A tryptophan, with its broad aromatic face, was the most distinctive residue of the site on this target, a CZB domain-containing protein from Campylobacter. The binder was a 94-residue minibinder that met the target with two helices and the loop between them.

Target sequence: MNLKLSGYKAILYDKFENIPDHTSCRFGKWFSSSVKDLLADNKNVIEEVSQHHQNVHNSLLKVMDVVKNEHDIKAGIATLKDVENSSKYGFEILLQAIKAVRK

Starting binder: SEEDEIVDLYILAVSSLPQDVKPHFVLHEFFGDDDDDDFFDEDFYRELIDDLDEFRDGLKNLPRKYKLSPEQRQLIEEKKAKIDFWIDRLKELV

Predicted complex (target, then binder):
């Protein structure tokens, strides 16, 4: 769940946790099984959420790389802002779509 | 400075926590108690509580490590209170 926190741990504690593939994490598994069935008629929403979720994983891998290998804390912080933006957009789109279906 | 950047990073992390936690409460409301517990089970909420506790400990340590402005100190206390609020709500789901 808390992949964003792994990025902060890297910067703040020098603790570099493994970042799983976007399909192997708990959110990815839940999204593939439950959410895709619920939103099957909304393929554009599914693709957009999936893209933002992949961006979260890719940006987190970049945080690990720049902090661990380049020792660039400022780049790590800037990349964490990208992680936060992707997470925000993905959740906002997903929640609005679920609310629309469940009405 | 690097110190100010570290404090700003903690504040950024705490500011994002309502986005992560609030959607889970909304999803729980929509899916209810008969939802699939395989993905949002007790272990999930315990892990989230543990992560929030870790961040709260980090915020407690900032005044011990750095000289903080009164504004930074106040913001840290506000974020610690928000973390406590969400921890209490999450414990209702465990």
């Amino acid at each position: 769940m808390n992949l964003k926190l792994s990025g902060y741990k890297a910067i703040l504690y020098d603790k570099f946790e493994n970042i799983p593939d976007h399909t192997s994490c708990r959110f990815g598994k839940w999204f593939s099984s439950s959410v895709k069935d619920l939103l099957a008629d909304n393929k554009n929403v599914i693709e957009e959420v999936s893209q933002h979720h992949q961006n979260v994983h890719n940006s987190l891998l970049k945080v690990m790389d720049v902090v661990k290998n380049e020792h660039d804390i400022k780049a790590g912080i800037a990349t964490l802002k990208d992680v936060e933006n992707s997470s925000k957009y993905g959740f906002e789109i997903l929640l609005q779509a679920i609310k629309a279906v469940r009405k | 400075s690097e110190e100010d950047e570290i404090v700003d990073l903690y504040i950024l992390a705490v500011s994002s926590l309502p986005q992560d936690v609030k959607p889970h409460f909304v999803l729980h409301e929509f899916f209810g108690d008969d939802d699939d517990d395989d993905f949002f089970d007790e272990d999930f909420y315990r892990e989230l509580i543990d992560d929030l506790d870790e961040f709260r400990d980090g915020l407690k340590n900032l005044p011990r490590k750095y000289k903080l402005s009164p504004e930074q100190r106040q913001l840290i206390e506000e974020k610690k209170a928000k973390i406590d609020f969400w921890i209490d709500r999450l414990k209702e789901l465990v």

Every structure and outcome here was computed, and none was tested in the laboratory. Each candidate added mutations to the incumbent, the best design up to that point, and was compared with it. Only a candidate that came out ahead passed its mutations on.

## Candidate 1: E5D + D51N

Binder Glu5, in the first helix, grazed target Lys74 and Ile77. Asp51, in the second, lay against target Leu5 and formed a salt bridge with Lys9. Predicted affinity was essentially unchanged. Asp5 paired with Lys74, while neutral Asn51 exchanged its salt bridge for a hydrogen bond to target Asn2, so gains and losses may have cancelled.

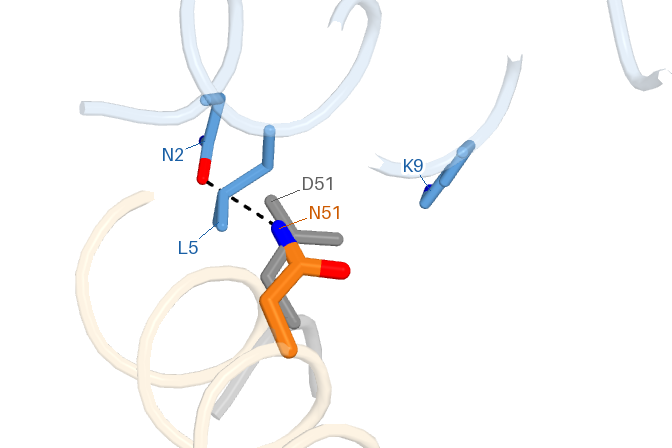
D51N is shown near target Asn2, Leu5 and Lys9, with the old side chain gray, the new one orange and target residues blue. In every panel, a dashed line is a polar contact in that particular model; the text counts only contacts that most of the models share.

## Candidate 2: P23E + F44L

Binder Pro23, within the first helix, rested on target Phe91 and Leu95, and Phe44, in the second, on Arg26. The candidate was predicted to bind better and became the incumbent. Glu23 kept the Phe91 contact, Leu44 stayed on Arg26, and binder Val26 and Leu27 now reached Phe91 too. Removing a proline may have let the helix settle, although neither mutation was tested alone.

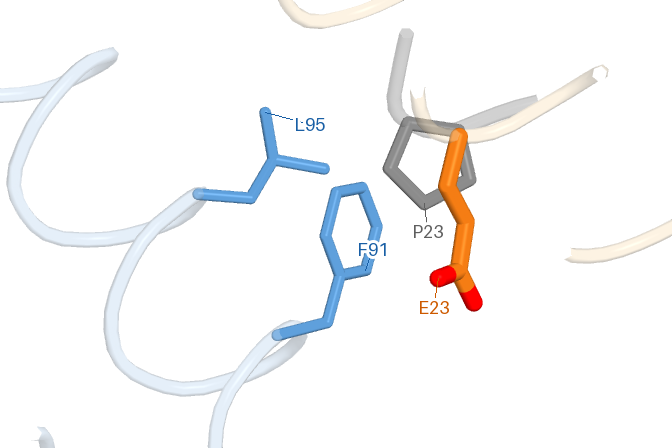
P23E is shown beside target Phe91 and Leu95.

## Candidate 3: L12I + E23A

In the binder's first helix, Leu12 touched target Tyr8 and Glu23 touched Phe91. Predicted affinity fell. Ile12 turned toward target Lys81 and Glu84, and although Ala23 still met Phe91, binder Val26 no longer did. Looser packing around the two aromatic rings may explain the decline.

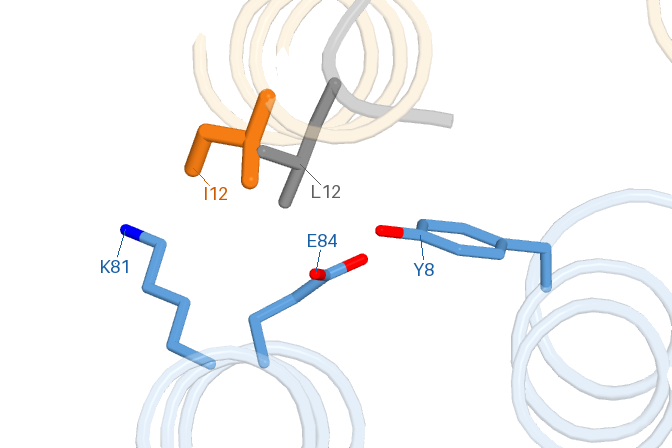
L12I is shown with target Tyr8, Lys81 and Glu84.

## Candidate 4: E5D + E23Y + E54K

Binder Glu5 was at the margin of target Lys74 and Ile77, Glu23 lay on Phe91, and Glu54, in the second helix, brushed Lys9 and Tyr13. The candidate was predicted to bind about as well as the incumbent. Asp5 bridged to Lys74, Tyr23 added contacts with target Leu95 and Glu92, and Lys54 found no stable partner. Binder Tyr10 and Ser16 lost hydrogen bonds, perhaps offsetting the additions.

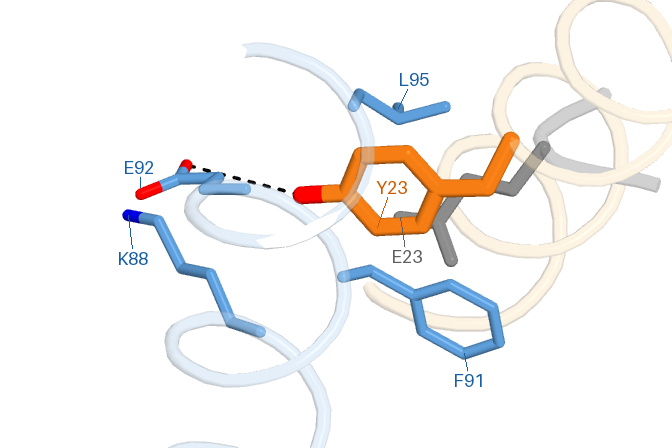
E23Y is shown among target Lys88, Phe91, Glu92 and Leu95.

## Candidate 5: Y10H + L12D

Binder Tyr10, in the first helix, lay against target Leu12 and Tyr13 and hydrogen-bonded to the latter, while binder Leu12 touched Tyr8. Predicted binding held level. His10 kept the packing without the hydrogen bond, and Asp12 made no lasting contact. Neither that bond nor a hydrophobic residue at position 12 appeared essential.

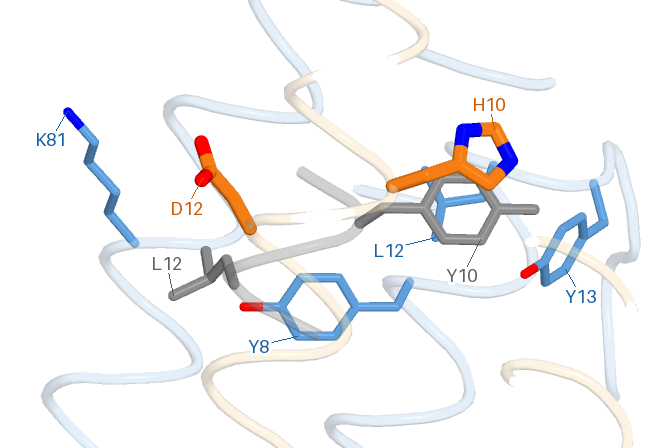
Y10H and L12D are shown with target Tyr8, Leu12, Tyr13 and Lys81.

## Candidate 6: S16W + V26E + E54V

In the first helix, binder Ser16 hydrogen-bonded to target Lys4 and Glu84, and Val26 contacted Phe91 and Leu95. Binder Glu54 skimmed Lys9 and Tyr13. This combination was predicted to bind worse. Trp16 leaned on Glu84 without either hydrogen bond, Glu26 retained only Leu95, and Val54 met Tyr13. Bulk in a polar spot and charge on a hydrophobic patch were both plausible costs.

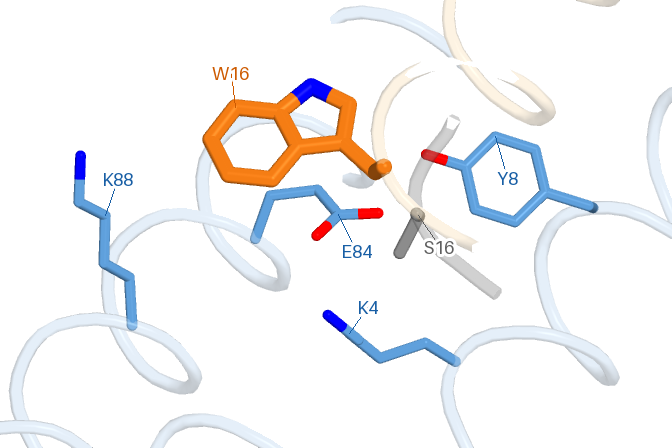
S16W is shown with target Lys4, Tyr8, Glu84 and Lys88.

## Candidate 7: A13Y + E23D

Binder Ala13, in the first helix, sat against target Tyr8, and Glu23 against Phe91. Predicted affinity was lower, and the binder could not be placed reliably, so its contacts were unknown. Tyrosine may have been too large for alanine's space, but aspartate also suits a helix less well than glutamate does.

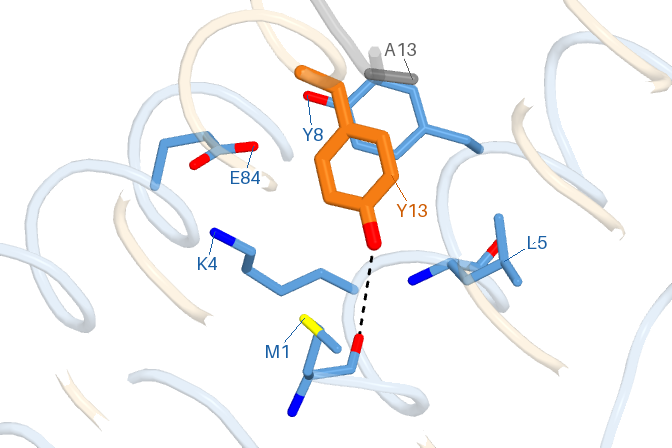
A13Y is shown with target Met1, Lys4, Leu5, Tyr8 and Glu84.

## Candidate 8: F30Y + D84N

Binder Phe30, late in the first helix, lay across target Leu95, Ile98, Lys99 and Arg102. Asp84, in the third helix, had no persistent target contact. The mutations made no real difference to predicted affinity. Tyr30 preserved the packing and a backbone hydrogen bond to Arg102, suggesting room for its hydroxyl, and Asn84 stayed clear of the target.

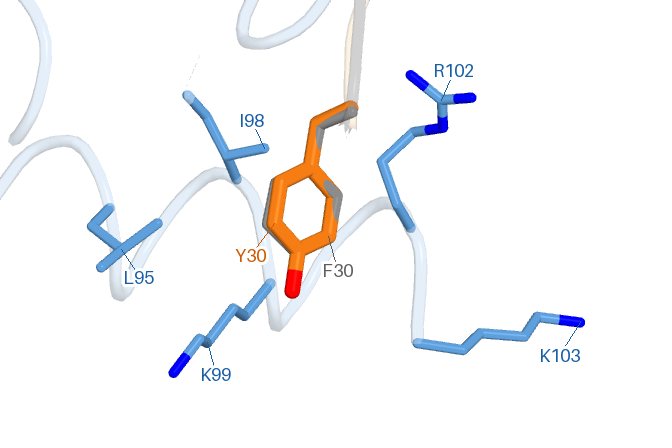
F30Y is shown against target Leu95, Ile98, Lys99, Arg102 and Lys103.

## Candidate 9: D20S + F30Y + D35E

Binder Asp20, in the first helix, formed a salt bridge with target Lys4, Phe30 covered the patch around Ile98, and Asp35, in the loop, hydrogen-bonded to Ser34. Predicted binding stayed about the same. Ser20 held Lys4 through a hydrogen bond, Tyr30 kept its packing, and Glu35 let go. These particular polar interactions seemed replaceable.

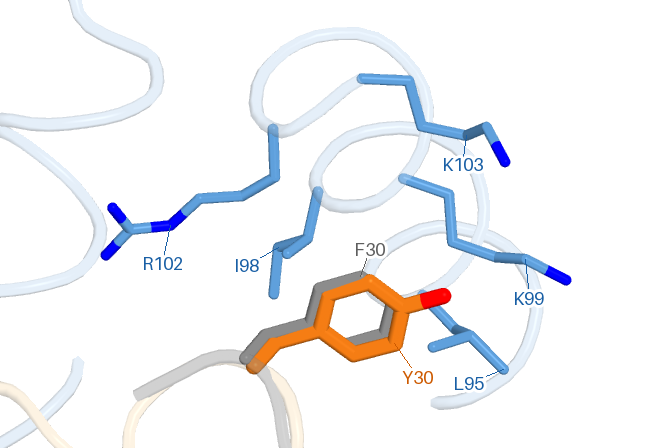
F30Y is shown in this candidate with target Leu95, Ile98, Lys99, Arg102 and Lys103.

## Candidate 10: L17F + D43V

Binder Leu17, in the first helix, only just reached target Leu5, and Asp43, in the second, had no steady partner. The pair was predicted to bind worse. Phe17 made contact with target Lys4 and Leu5, while Val43 remained out of reach. The contacts did not explain the loss; crowding by the ring and a less stable second helix were both possible.

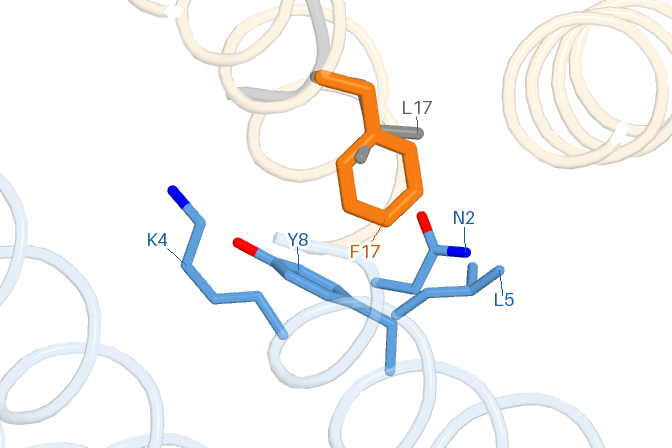
L17F is shown near target Asn2, Lys4, Leu5 and Tyr8.

## Candidate 11: Y10F + E54F

Binder Tyr10 packed against target Leu12 and Tyr13, hydrogen-bonding to the latter, and Glu54 lightly touched Lys9 and Tyr13. No appreciable change in affinity was predicted. Phe10 kept the packing, again suggesting that the hydroxyl was dispensable. Phe54 settled against Lys9 and Tyr13, with no evident benefit from the extra hydrophobic surface.

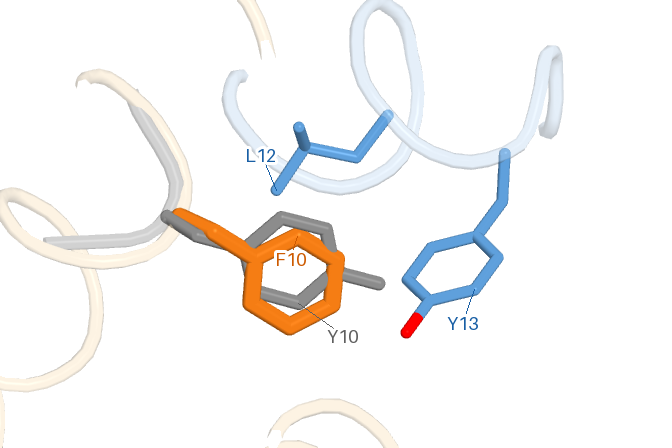
Y10F is shown beside target Leu12 and Tyr13.

## Candidate 12: L9V + D37T

Binder Leu9, in the first helix, sat among target Tyr8, Ile11, Leu12 and Ile77, and Asp37, in the loop, hydrogen-bonded to Ser34. Predicted affinity rose, and both mutations were carried forward. Val9 kept all of leucine's partners. Thr37 only brushed target Trp30, Ser33 and Ser34, but binder Asp35 gained a hydrogen bond to Trp30. Either a snugger fit at position 9 or a better seated loop could have been responsible.

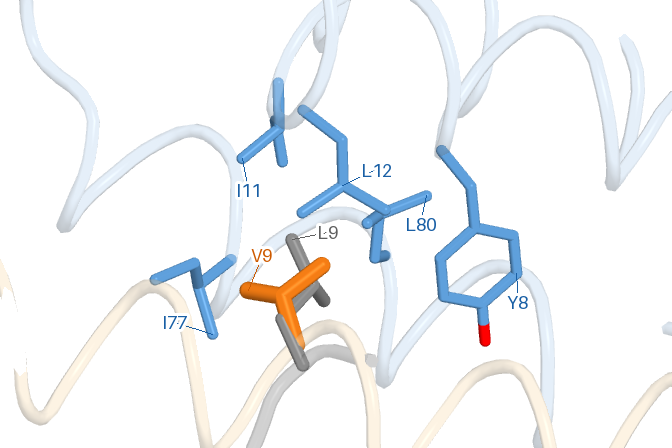
L9V is shown among target Tyr8, Ile11, Leu12, Ile77 and Leu80.

## Candidate 13: E5D + L12E

Binder Glu5 now rested on target Lys74, and binder Leu12 on Tyr8. The candidate matched the incumbent in predicted affinity. Asp5 formed its salt bridge with Lys74, once more without a net gain. Glu12 stayed on Tyr8 but approached target Glu84, where like charges may have offset any benefit.

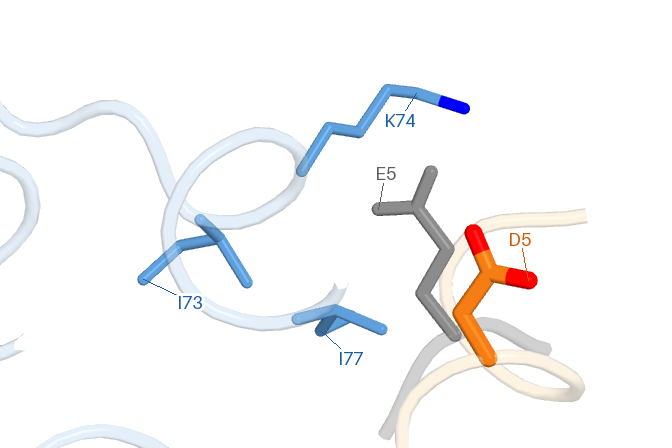
E5D is shown near target Ile73, Lys74 and Ile77.

## Candidate 14: A13L + T37Q

Binder Ala13 faced target Tyr8, while Thr37 lay at the fringe of Trp30, Ser33 and Ser34. Predicted binding worsened. Leu13 still touched Tyr8 and Gln37 lost contact; hydrogen bonds from binder Ser16 to Lys4 and Asp35 to Trp30 disappeared. As with tyrosine, a larger residue at position 13 may have pushed the helix away, though the loop mutation could also have contributed.

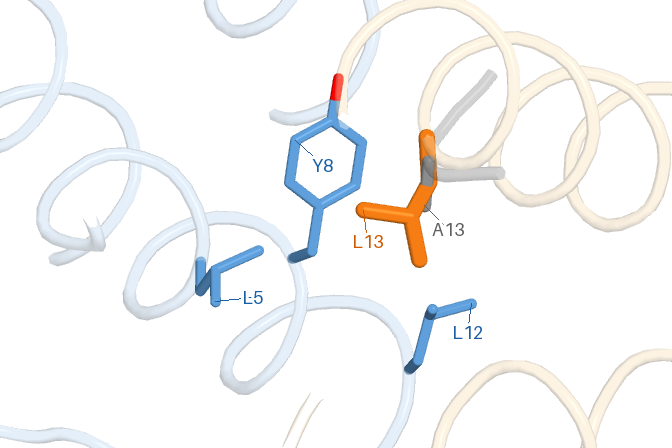
A13L is shown with target Leu5, Tyr8 and Leu12.

## Candidate 15: L12F + L17P

Binder Leu12 contacted target Tyr8, and Leu17 contacted Leu5. Predicted affinity dropped sharply, and no trustworthy arrangement of the complex emerged. Proline lacks the amide hydrogen needed for helical hydrogen bonding and probably disturbed the first helix, but crowding by Phe12 could not be excluded.

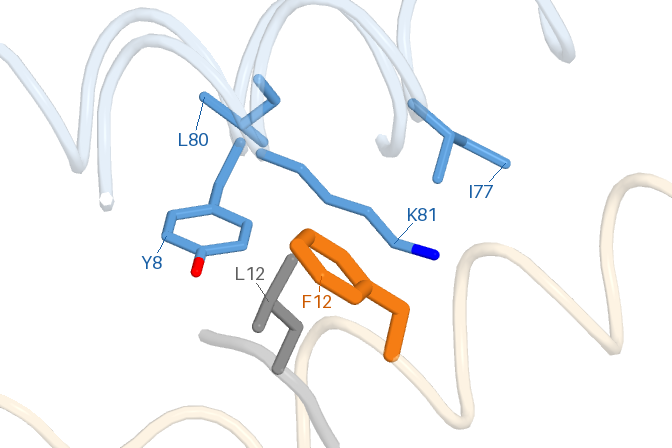
L12F is shown with target Tyr8, Ile77, Leu80 and Lys81.

## Candidate 16: L27A + T37W

Binder Leu27, in the first helix, spanned target Trp30 and Phe91, and Thr37 skirted Trp30, Ser33 and Ser34. This candidate was predicted to bind far worse, and its position on the target was uncertain. Alanine would leave a gap between the aromatic rings, while tryptophan might not fit in the loop. Either could account for the result.

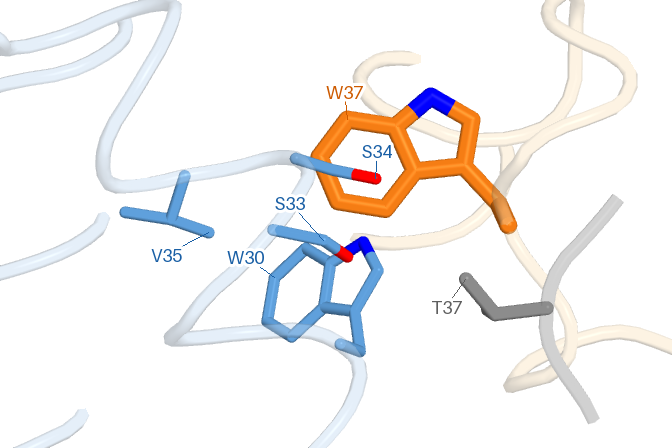
T37W is shown near target Trp30, Ser33, Ser34 and Val35, with the variant laid onto the incumbent's pose.

## Candidate 17: E2M + F55L

Binder Glu2, at the start of the first helix, had no regular partner. Phe55, in the second, touched target Leu5, Tyr8 and Leu12. Higher predicted affinity made this the new incumbent. Met2 reached target Ile73 and Lys74, Leu55 kept only Leu5, and binder Ser16 came against Tyr8. Methionine may have extended the hydrophobic contact, or the smaller leucine may have let the first helix sit closer.

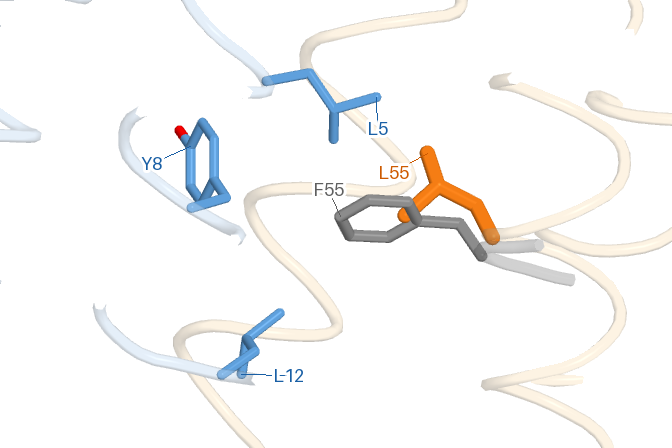
F55L is shown with target Leu5, Tyr8 and Leu12.

## Candidate 18: L12N + P18I + D53K

Binder Leu12 lay on target Tyr8, whereas Pro18 in the first helix and Asp53 in the second had no steady target contacts. The candidate was predicted to bind better, and all three mutations were kept. Asn12 scarcely touched Tyr8, and Ile18 and Lys53 stayed off the interface, so the contacts offered no explanation. Removing another helical proline, or easing the binder's strong negative charge, may have stabilized its fold.

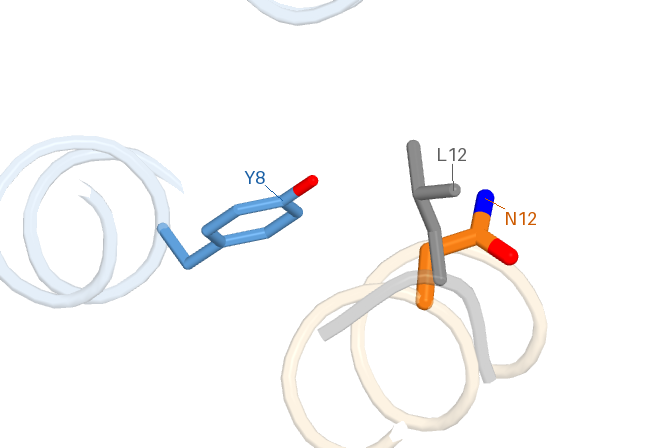
L12N is shown beside target Tyr8.

## Candidate 19: F30L + L48F

Binder Phe30 rested on target Ile98 and Arg102, and Leu48, in the second helix, on Asn2. Predicted affinity hardly moved. Leu30 lost the packing but kept the backbone hydrogen bond to Arg102, and Phe48 stayed on Asn2. An aromatic ring at position 30 therefore seemed optional, unless Phe48 compensated.

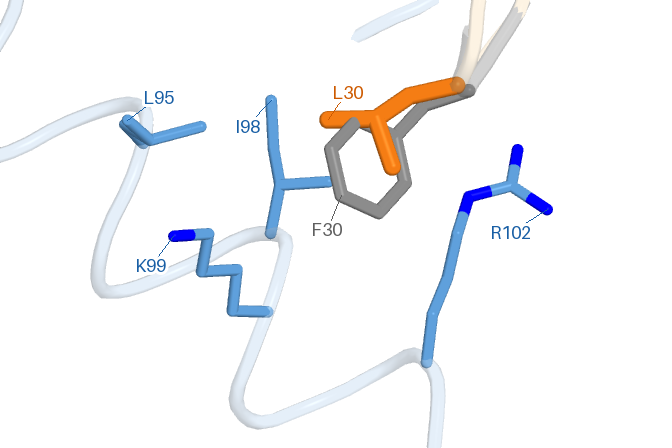
F30L is shown with target Leu95, Ile98, Lys99 and Arg102.

## What the target wants

The best design was candidate 18, carrying E2M + L9V + L12N + P18I + P23E + D37T + F44L + D53K + F55L. It had a confidently modelled interface and was predicted to bind far better than the starting binder.

Final binder: SMEDEIVDVYINAVSSLIQDVKEHFVLHEFFGDDDDTDFFDEDLYRELIDDLKELRDGLKNLPRKYKLSPEQRQLIEEKKAKIDFWIDRLKELV

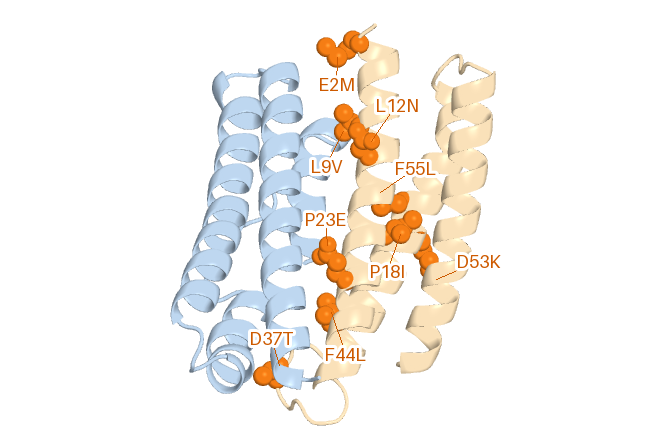
The final complex is shown with the target pale blue, the binder pale orange and the side chains that differ from the start as orange spheres.

Because mutations always came in groups, the preferences at single positions remained inferences. The predictions favored hydrophobic cover for the target's aromatic residues. Binder Leu27, Phe31, Phe39 and Phe40 surrounded target Trp30, with compact Thr37 alongside, and Val26 and Leu27 covered Phe91. Around target Tyr8 they favored modest size, with valine at binder position 9 and alanine at 13. Methionine at 2 and leucines at 44 and 55 completed the favored packing.

Polar partners lined this surface: binder Ser16 for target Lys4 and Glu84, Asp20 for Lys4, Asp35 for Trp30 and Ser34, and Asp38 and Glu47 for Lys29 and Arg26. Binder positions 5, 10 and 30 tolerated related side chains, and position 12 accepted polar ones.

The predictions went against designs with larger residues at binder positions 13, 16, 17 or 37, charge at 26, a shortened side chain at 27, or alanine or aspartate in place of Glu23. Overall, they favored a first helix free of proline, with side chains sized to fit closely against the target's rings.